The site considered here poses a problem of mixed chemistry: aromatic and aliphatic side chains lie among acidic and basic ones and stretches of exposed backbone, so a binder has to cover nonpolar surface without stranding the polar groups beside it. The target is a polymerase nucleotidyl transferase domain-containing protein from Acidobacteriota, possibly a single domain of it, and the binder is a helical minibinder of 86 residues. All structures and binding effects described here are computed, and none is measured.

Target sequence: MSLLPGGRRIILRKRRAGNSSPMQNKSSSSVEVRFLDRDEVIRALREAVAEAKARYPEIVKVYLFGSLVNGTWTAASDADLIVVVRKEFQEFADSCPYQIYTRAIPTDSLVYSETEFEKLASDPTSFVAANLSRALEL

Starting binder sequence: MSEKEFIKRVLKVLDRVEELFEKQGKSITLEDLDKIFKEELGGADSDQKAFARRIAFRLFILIQEDPEEVLEFIEEVREELEEALQ

The predicted pose of the binder on its target:
Amino acid sequence: MSLLPGGRRIILRKRRAGNSSPMQNKSSSSVEVRFLDRDEVIRALREAVAEAKARYPEIVKVYLFGSLVNGTWTAASDADLIVVVRKEFQEFADSCPYQIYTRAIPTDSLVYSETEFEKLASDPTSFVAANLSRALEL
Amino acid sequence: MSEKEFIKRVLKVLDRVEELFEKQGKSITLEDLDKIFKEELGGADSDQKAFARRIAFRLFILIQEDPEEVLEFIEEVREELEEALQ
Repeated sequence: MSLLPGGRRIILRKRRAGNSSPMQNKSSSSVEVRFLDRDEVIRALREAVAEAKARYPEIVKVYLFGSLVNGTWTAASDADLIVVVRKEFQEFADSCPYQIYTRAIPTDSLVYSETEFEKLASDPTSFVAANLSRALEL
Repeated sequence: MSEKEFIKRVLKVLDRVEELFEKQGKSITLEDLDKIFKEELGGADSDQKAFARRIAFRLFILIQEDPEEVLEFIEEVREELEEALQ
């Protein structure tokens, strides 16, 4: 399938299916998620978001979408996040501080400026609008 | 930009990052990656830019934390992009 906005996450997820990774922190969090329910994962994500917002007040909203909110969650799932930042990005690297991290689950953050997010959220054909209908604000 | 043009541009980004990695390894900075991404993908739309930011971040983390996996990651992404051009 296409690597257009709706399909690009699939490429990155194949790396999580094997048990060959020595990524101690991420692997430990994934193993703990297998023993923890979805509500504990969401609590950990809310704590990580609160910490990120305290460090970077320009983060205005964070949404969880994907398998954790649409009922297709497995022990191998990542947390898919949309991060909205009140800042205009001039360089690609300008968005890197806004990646959300927690030990409870691997995360995958899509970072948007607030200006572009607002335009995309009102466009029913956009990736943002398609995923916001089922999203959970953290 | 069109889906096909975007894919071709990302493939070129991957080629340039691979060449830089072979020369510099862990010495690559985020600024080095940003220059490559900006030059090739500056005309991308907002969703394409969000995708590109994910790739740039993932490459930077791999280069710093798991450099032996960088070339495999690049090849996996390249293979999927080339398949998408079919």

In the starting model, binder helix 2 lies against target E91, F92 and A93, while helix 3 runs across the target strand from D108 to Y112 and reaches target E116 and L120. Helix 4 touches the target's N-terminal loop. Each variant is built on the template, the best design so far, and compared with it. Changes always refer to the binder.

F37→D, in helix 2, is predicted to diminish binding. The original phenylalanine packs against target F92, whereas the aspartate variant yields no reliable model of the complex. A short, charged side chain is probably a poor partner for an aromatic ring, since it offers little nonpolar surface and is costly to remove from water. The template keeps F37.

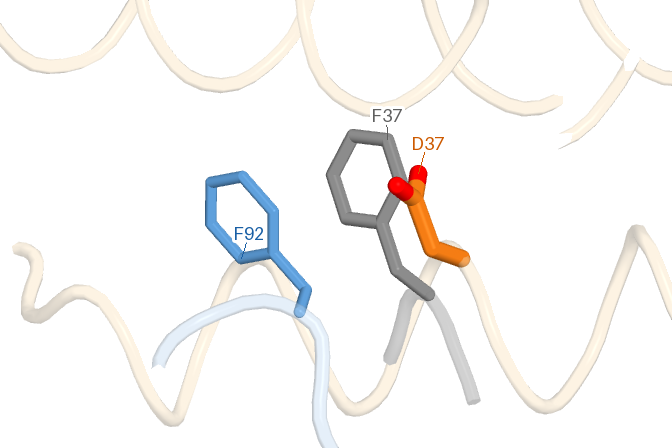
The F37→D change beside target F92, with the old side chain in gray, the new one in orange and target residues in blue. Here and below, any dashes link polar atoms that lie close in one sampled model; the text goes by what most predictions agree on, which may be fewer bonds.

With L30→I in helix 2 and R53→W and R54→D in helix 3, the design is expected to be a much weaker binder. In the template, L30 rests on target A93 and C96, R53 lies against target F92 and S95 and hydrogen-bonds to the backbone of target V111, and R54 forms a salt bridge with target D108. The variant cannot be placed with confidence. Tryptophan may fail to reproduce the arginine's backbone bond, and aspartate could repel target D108, but the effects cannot be separated. None of the changes is kept.

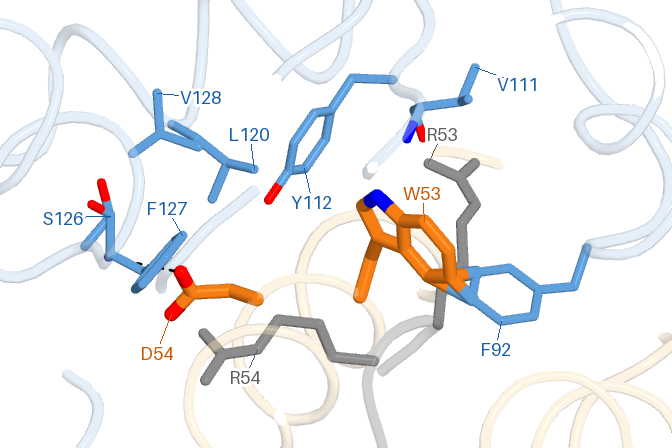
R53→W and R54→D, with target F92, V111, Y112, L120 and S126 to V128.

The combination of D34→N in helix 2 with F57→Y and R58→Q in helix 3 is predicted to boost binding. D34 hydrogen-bonds to the backbone of target F92 and A93, but holds a negative charge close to target E91. Asparagine preserves the backbone bonds and replaces that repulsion with a hydrogen bond. Y57 packs on target C96 and Q99 as phenylalanine does, and Q58 settles against target I11, where the arginine only grazes target L12 and R15. Binder D47 also gains a bond to the backbone of target F127. Relief of the charge conflict is a plausible cause, though it is not isolated, and all three changes enter the template.

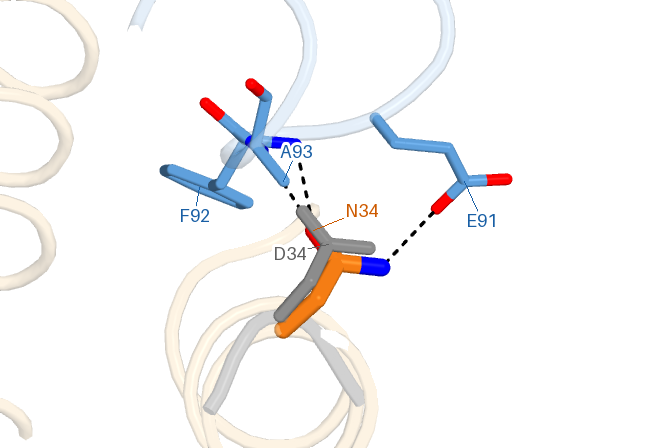
D34→N next to target E91, F92 and A93.

Making E65→A in helix 3 together with E72→D and L81→I in helix 4 leaves predicted binding about the same. None of the original residues holds a steady contact in this template, and among the replacements only I81 brushes the target, at I10. The changes appear too peripheral to matter and are not retained.

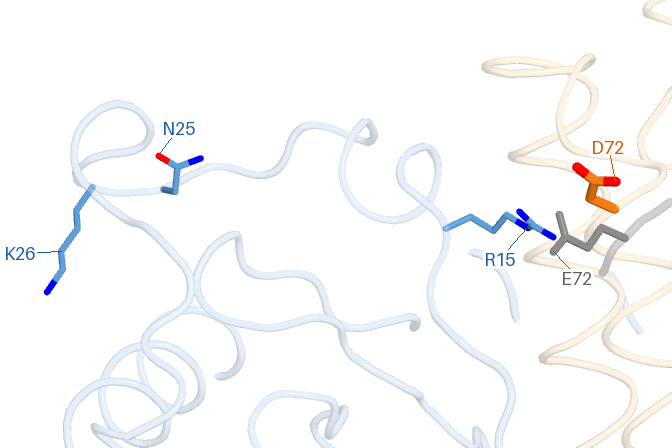
E72→D, shown with target R15, N25 and K26.

A weaker binder is expected from K49→M and Y57→E in helix 3 plus E76→R in helix 4. M49 packs on target F92 much as the lysine does. E57 stays against target C96 and Q99 and adds a hydrogen bond to target S95, but gives up the aromatic ring. R76, at a previously unengaged position, bonds to the backbone of target R13 while approaching the like charge of target R15. The binder shifts, and S46 leaves target E116 and L120. The new bonds seem not to repay these costs, and the template stands.

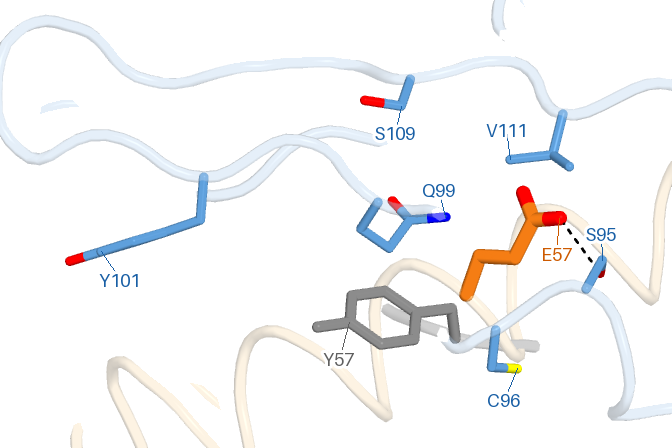
Y57→E among target S95, C96, Q99, Y101, S109 and V111.

S46→P, near the start of helix 3, is predicted to boost binding. Both residues pack against target E116 and L120, and elsewhere binder L30 loses its contact with target C96, so the contacts do not account for the gain. Proline is often well accommodated in the first turn of a helix and may steady this one. It is carried forward.

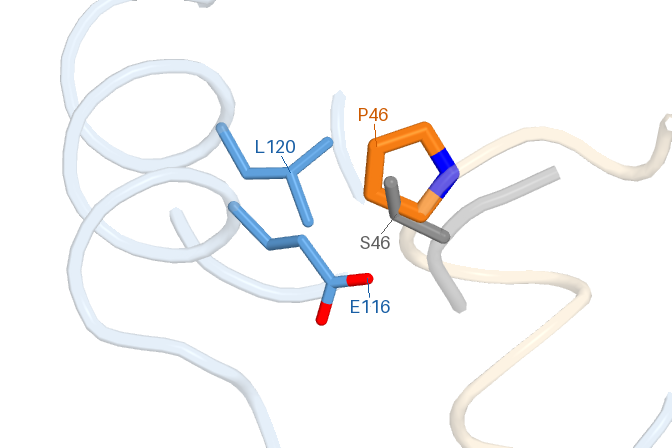
S46→P beside target E116 and L120.

The variant with D47→E and F51→L in helix 3 and D66→A in the following loop is expected to bind about as well as the template. D47 hydrogen-bonds to target Y112 and to the backbone of target F127. In a shifted pose, the longer glutamate gives up the tyrosine but bonds to the backbone of both target F127 and V128. L51 packs on target L3 and I10 instead of L3 and L4, and position 66 stays clear of the interface. Keeping a carboxylate at 47 and a hydrophobic residue at 51 seems to preserve their roles. The template is unchanged.

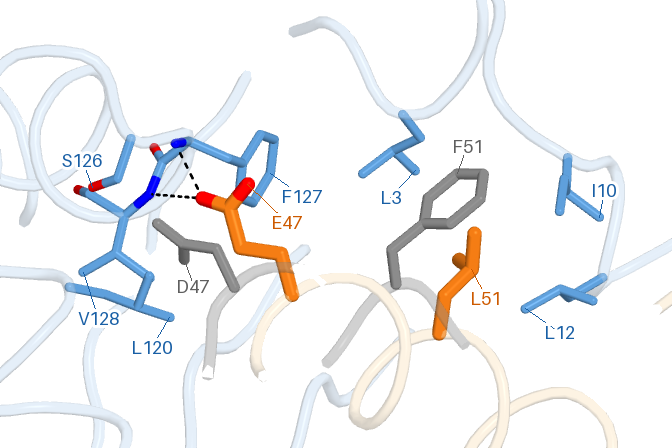
D47→E and F51→L, with target L3, I10, L12, L120 and S126 to V128.

On its own, D47→L is predicted to diminish binding sharply. Leucine packs against target P5 and L120 but cannot hydrogen-bond to target Y112 or the F127 backbone. The binder moves, and R53 loses its contact with target S95. Although hydrophobic residues surround this spot, its polar groups apparently need an acceptor, and new contacts elsewhere, including a salt bridge from binder E3 to target R8, do not compensate. D47 stays.

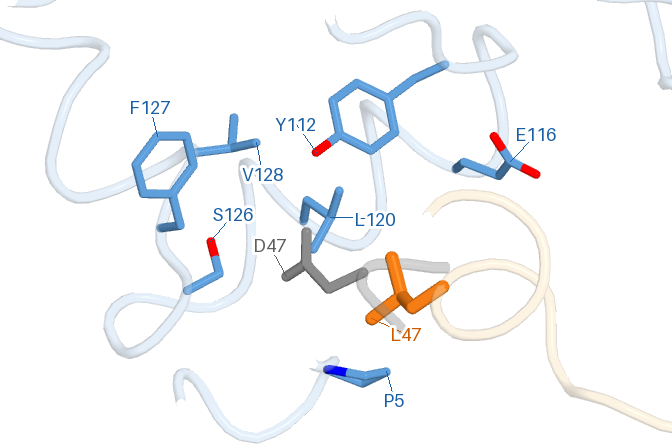
D47→L near target P5, Y112, E116, L120 and S126 to V128.

F37→L gives what is expected to be a weaker binder. Leucine still touches target F92, and binder L30, L33 and N34 close in on that ring as the pose shifts. However, N34 loses its bond to the backbone of target A93, and binder K49 comes away from target F92. Taken with the aspartate variant, this suggests that the size and flat shape of phenylalanine matter as well as its hydrophobicity. The change is dropped.

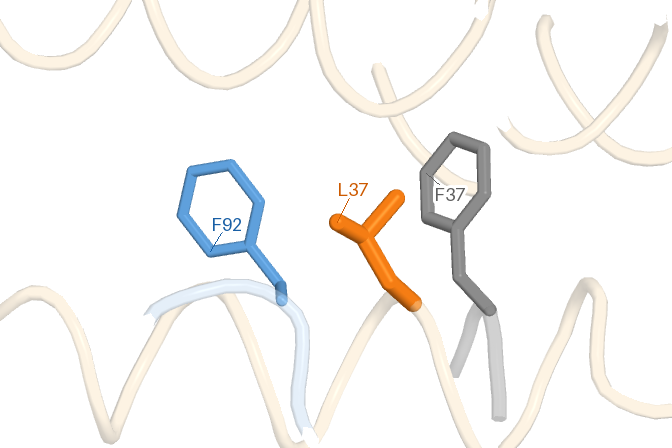
F37→L against target F92.

Predicted binding diminishes with E3→D in helix 1, G42→A in the loop after helix 2 and E65→D in helix 3. Residue 3 only skims the target's N-terminus in either form, a faint contact between G42 and target F92 disappears, and residue 65 has no steady partner. The pose shifts, but these contacts explain little. The loop may need glycine's flexibility, or aspartate may suit the helices less well than glutamate. The template is retained.

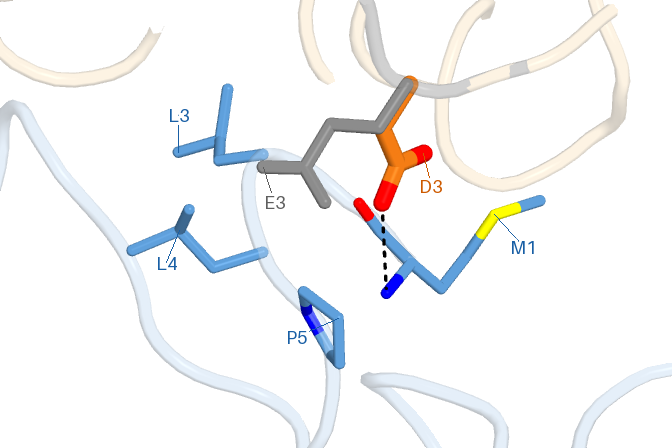
E3→D with target M1, L3, L4 and P5, the old binder being laid onto the new pose.

Pairing D47→V with E76→Y is expected to make a far weaker binder. Valine keeps the packing on target L120 but forfeits the bonds to target Y112 and the F127 backbone, and the binder again shifts away from target S95. Y76 gains contact with target I10 and a bond to the backbone of target I11. The resemblance to D47→L points to the missing carboxylate as the likely cause, and neither change is kept.

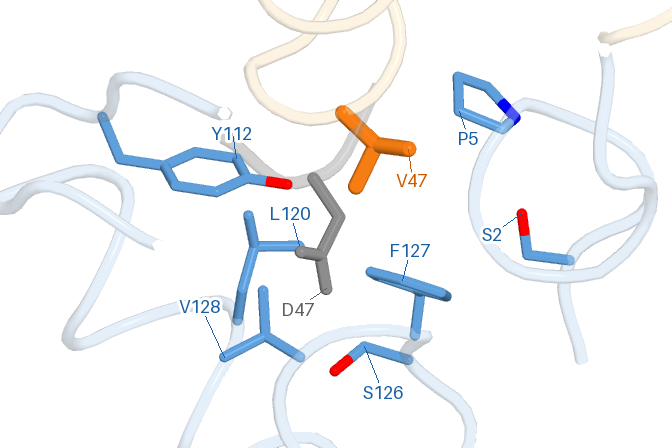
D47→V with target S2, P5, Y112, L120 and S126 to V128.

Together, D47→A, L62→M and E76→R are predicted to diminish binding. Alanine touches target P5 and L120 without making the aspartate's hydrogen bonds. In the altered pose, M62 at the far end of helix 3 reaches target K14, and R76 bonds to the backbone of target R13. The loss is milder than with leucine or valine at 47, perhaps because alanine crowds the site less or the other changes offset it. The template remains as it is.

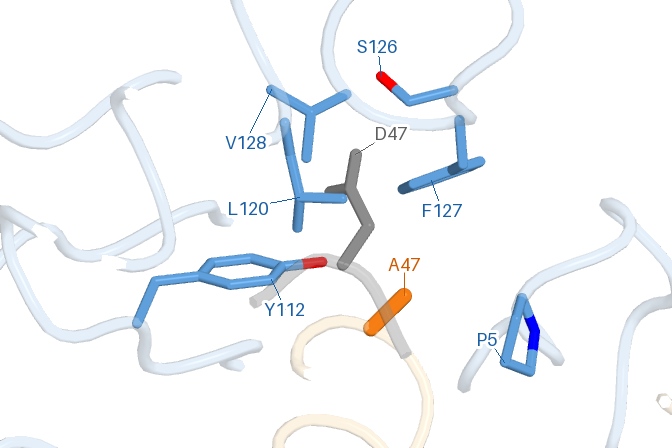
D47→A with target P5, Y112, L120 and S126 to V128.

E69→D, in helix 4, has no appreciable predicted effect on binding. The glutamate has no steady partner in this template, while the aspartate forms a salt bridge with target R13 as the pose shifts. An exposed ion pair with a probably mobile loop may be worth little against the competition of water. E69 is retained.

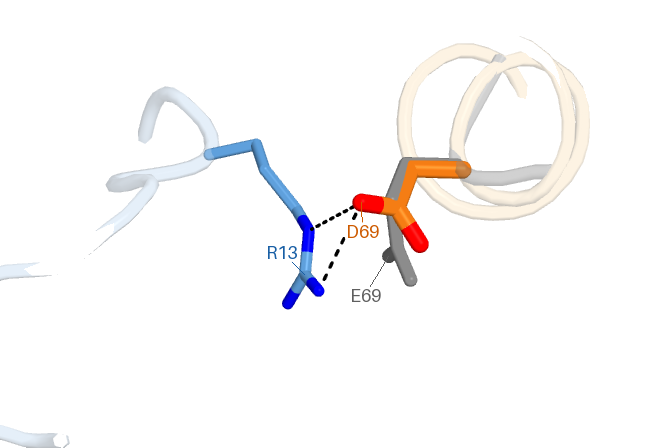
E69→D and target R13, with the old binder laid onto the new pose.

A steep loss of binding is predicted for R53→I. In the template, the arginine packs against target F89, F92 and S95, hydrogen-bonds to the backbone of target V111 and pairs with target E116. With isoleucine, no dependable binding mode emerges. A short, branched hydrocarbon has neither the reach nor the polar tip for these tasks, which probably also bears on the earlier tryptophan variant. R53 stays.

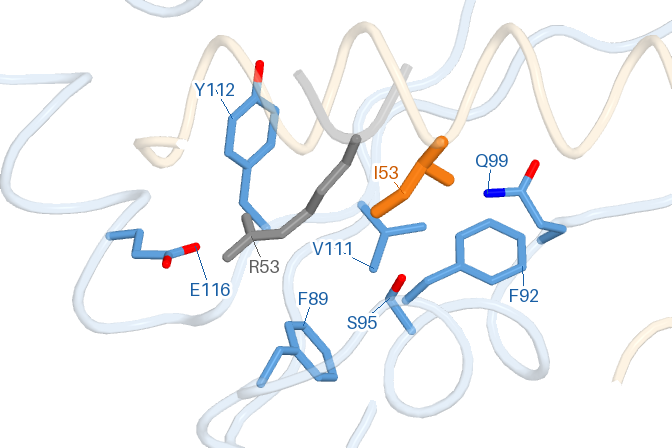
R53→I amid target F89, F92, S95, Q99, V111, Y112 and E116.

The variant carrying N34→R, P46→V and I61→Y is expected to be a much weaker binder. In the template, N34 bonds to the backbone of target F92 and A93, P46 rests on target E116 and L120, and I61 in helix 3 has no steady contact. The modelled placement of the variant is too uncertain to read. Arginine might seem suited to target E91, yet it may be too long for the close backbone bonds, though either other change could be responsible. All three are discarded.

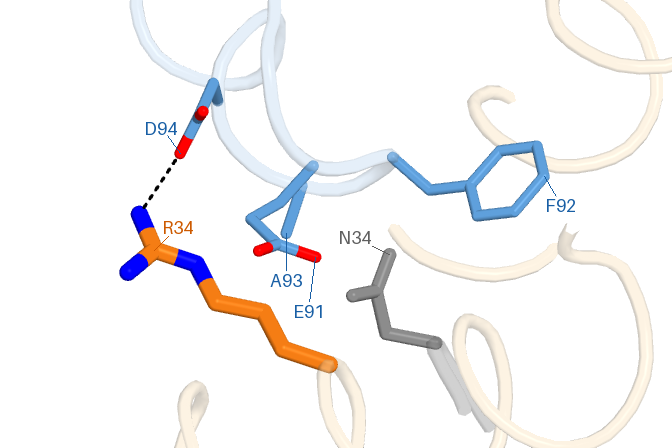
N34→R beside target E91, F92, A93 and D94.

L33→F, in helix 2, is predicted to boost binding. Neither residue steadily touches the target, and as the pose shifts, N34 loses its bond to the backbone of target F92 and R53 stops packing on that residue. The contacts therefore offer no explanation. The larger ring may fill the binder's core and reposition its helices. F33 joins the template.

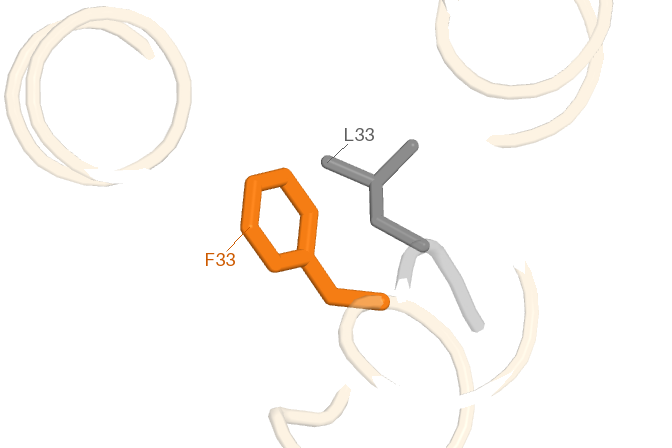
L33→F, with no target residue close enough to be drawn.

A stronger binder is expected from P46→G. Proline packs against target E116 and L120, whereas glycine only grazes them and target Y112. Elsewhere, binder A50 gains contact with target L110, and binder E80 with target I10. Removing the side chain may let helix 3 settle onto the target strand. Since proline and glycine each improve on their predecessor, backbone geometry may count for more here than side-chain contact. G46 is carried forward.

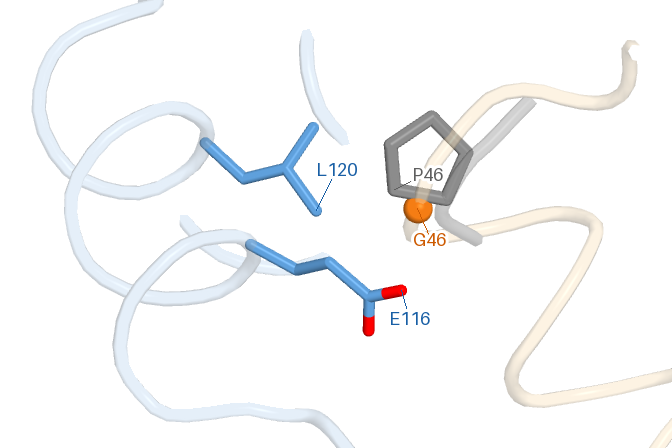
P46→G next to target E116 and L120.

E3→V, combined with F51→Q and I55→A in helix 3, is predicted to diminish binding. E3 packs on target L4, while valine merely brushes target P5. F51 covers target S2, L3 and I10, of which glutamine retains only L3, and position 55 has no steady contact either way. Binder L41, K49 and A52 also lose target F92, although F33 gains it. A polar residue on the hydrophobic loop is a plausible liability, given that leucine at 51 appears tolerated, but it is not tested alone. The template stands.

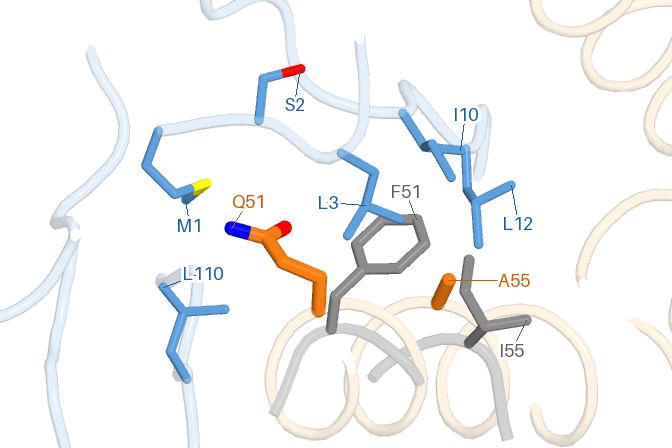
F51→Q and I55→A with target M1, S2, L3, I10, L12 and L110.

With I36→V in helix 2 and R54→L in helix 3, the design is expected to be a stronger binder. Residue 36 has no steady target contact in either form. R54 forms a salt bridge with target D108, which leucine gives up while packing against both target D108 and L110. Binder E80 loses target I10. Covering the nonpolar face of the strand may be worth more than the ion pair, although an internal effect of V36 cannot be excluded. Both changes are kept.

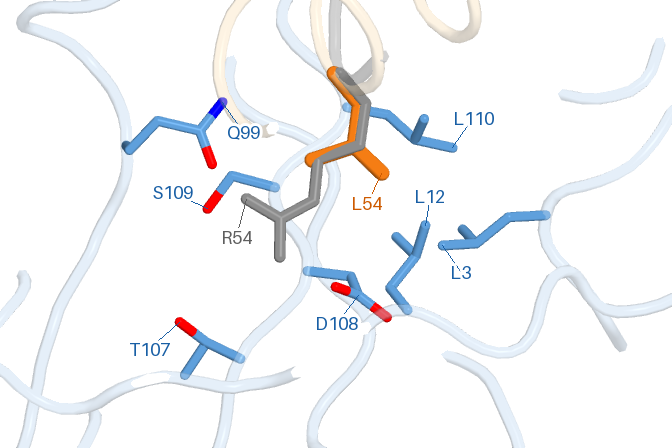
R54→L with target L3, L12, Q99 and T107 to L110.

This template is the best design overall. It differs from the start by L33→F, D34→N, I36→V, S46→G, R54→L, F57→Y and R58→Q, has a confidently modelled interface and is predicted to bind far more strongly.

Final binder sequence: MSEKEFIKRVLKVLDRVEELFEKQGKSITLEDFNKVFKEELGGADGDQKAFARLIAYQLFILIQEDPEEVLEFIEEVREELEEALQ

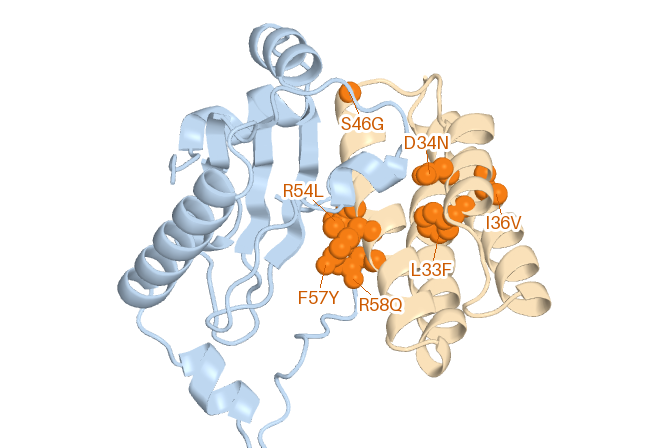
The final complex, with the target in pale blue, the binder in pale orange and side chains that differ from the start as orange spheres.

The predictions favor a binder that combines nonpolar cover with precisely placed polar groups. The best support is for arginine at 53, bridging the target V111 backbone and E116; a carboxylate at 47, where aspartate bonds to target Y112 and the backbone of target F127 and V128; and phenylalanine at 37, which encloses target F92 with binder L41, K49 and A52. Single changes also favor glycine at 46 and phenylalanine at 33, probably for structural reasons.

Combined changes suggest a neutral amide at 34 near target E91, hydrophobic residues at 51 and 54 over the target's N-terminal loop and L110, and an aromatic at 57, where tyrosine packs on target C96 and Q99 and hydrogen-bonds to target Y101. Acidic residues on helix 4 pair with target R8 and R13, though adding such a pair brings no evident gain. The predictions argue against nonpolar replacements at 47 or 53, against shrinking or charging residue 37 and, less certainly, against placing like charges beside target E91, D108 or R15.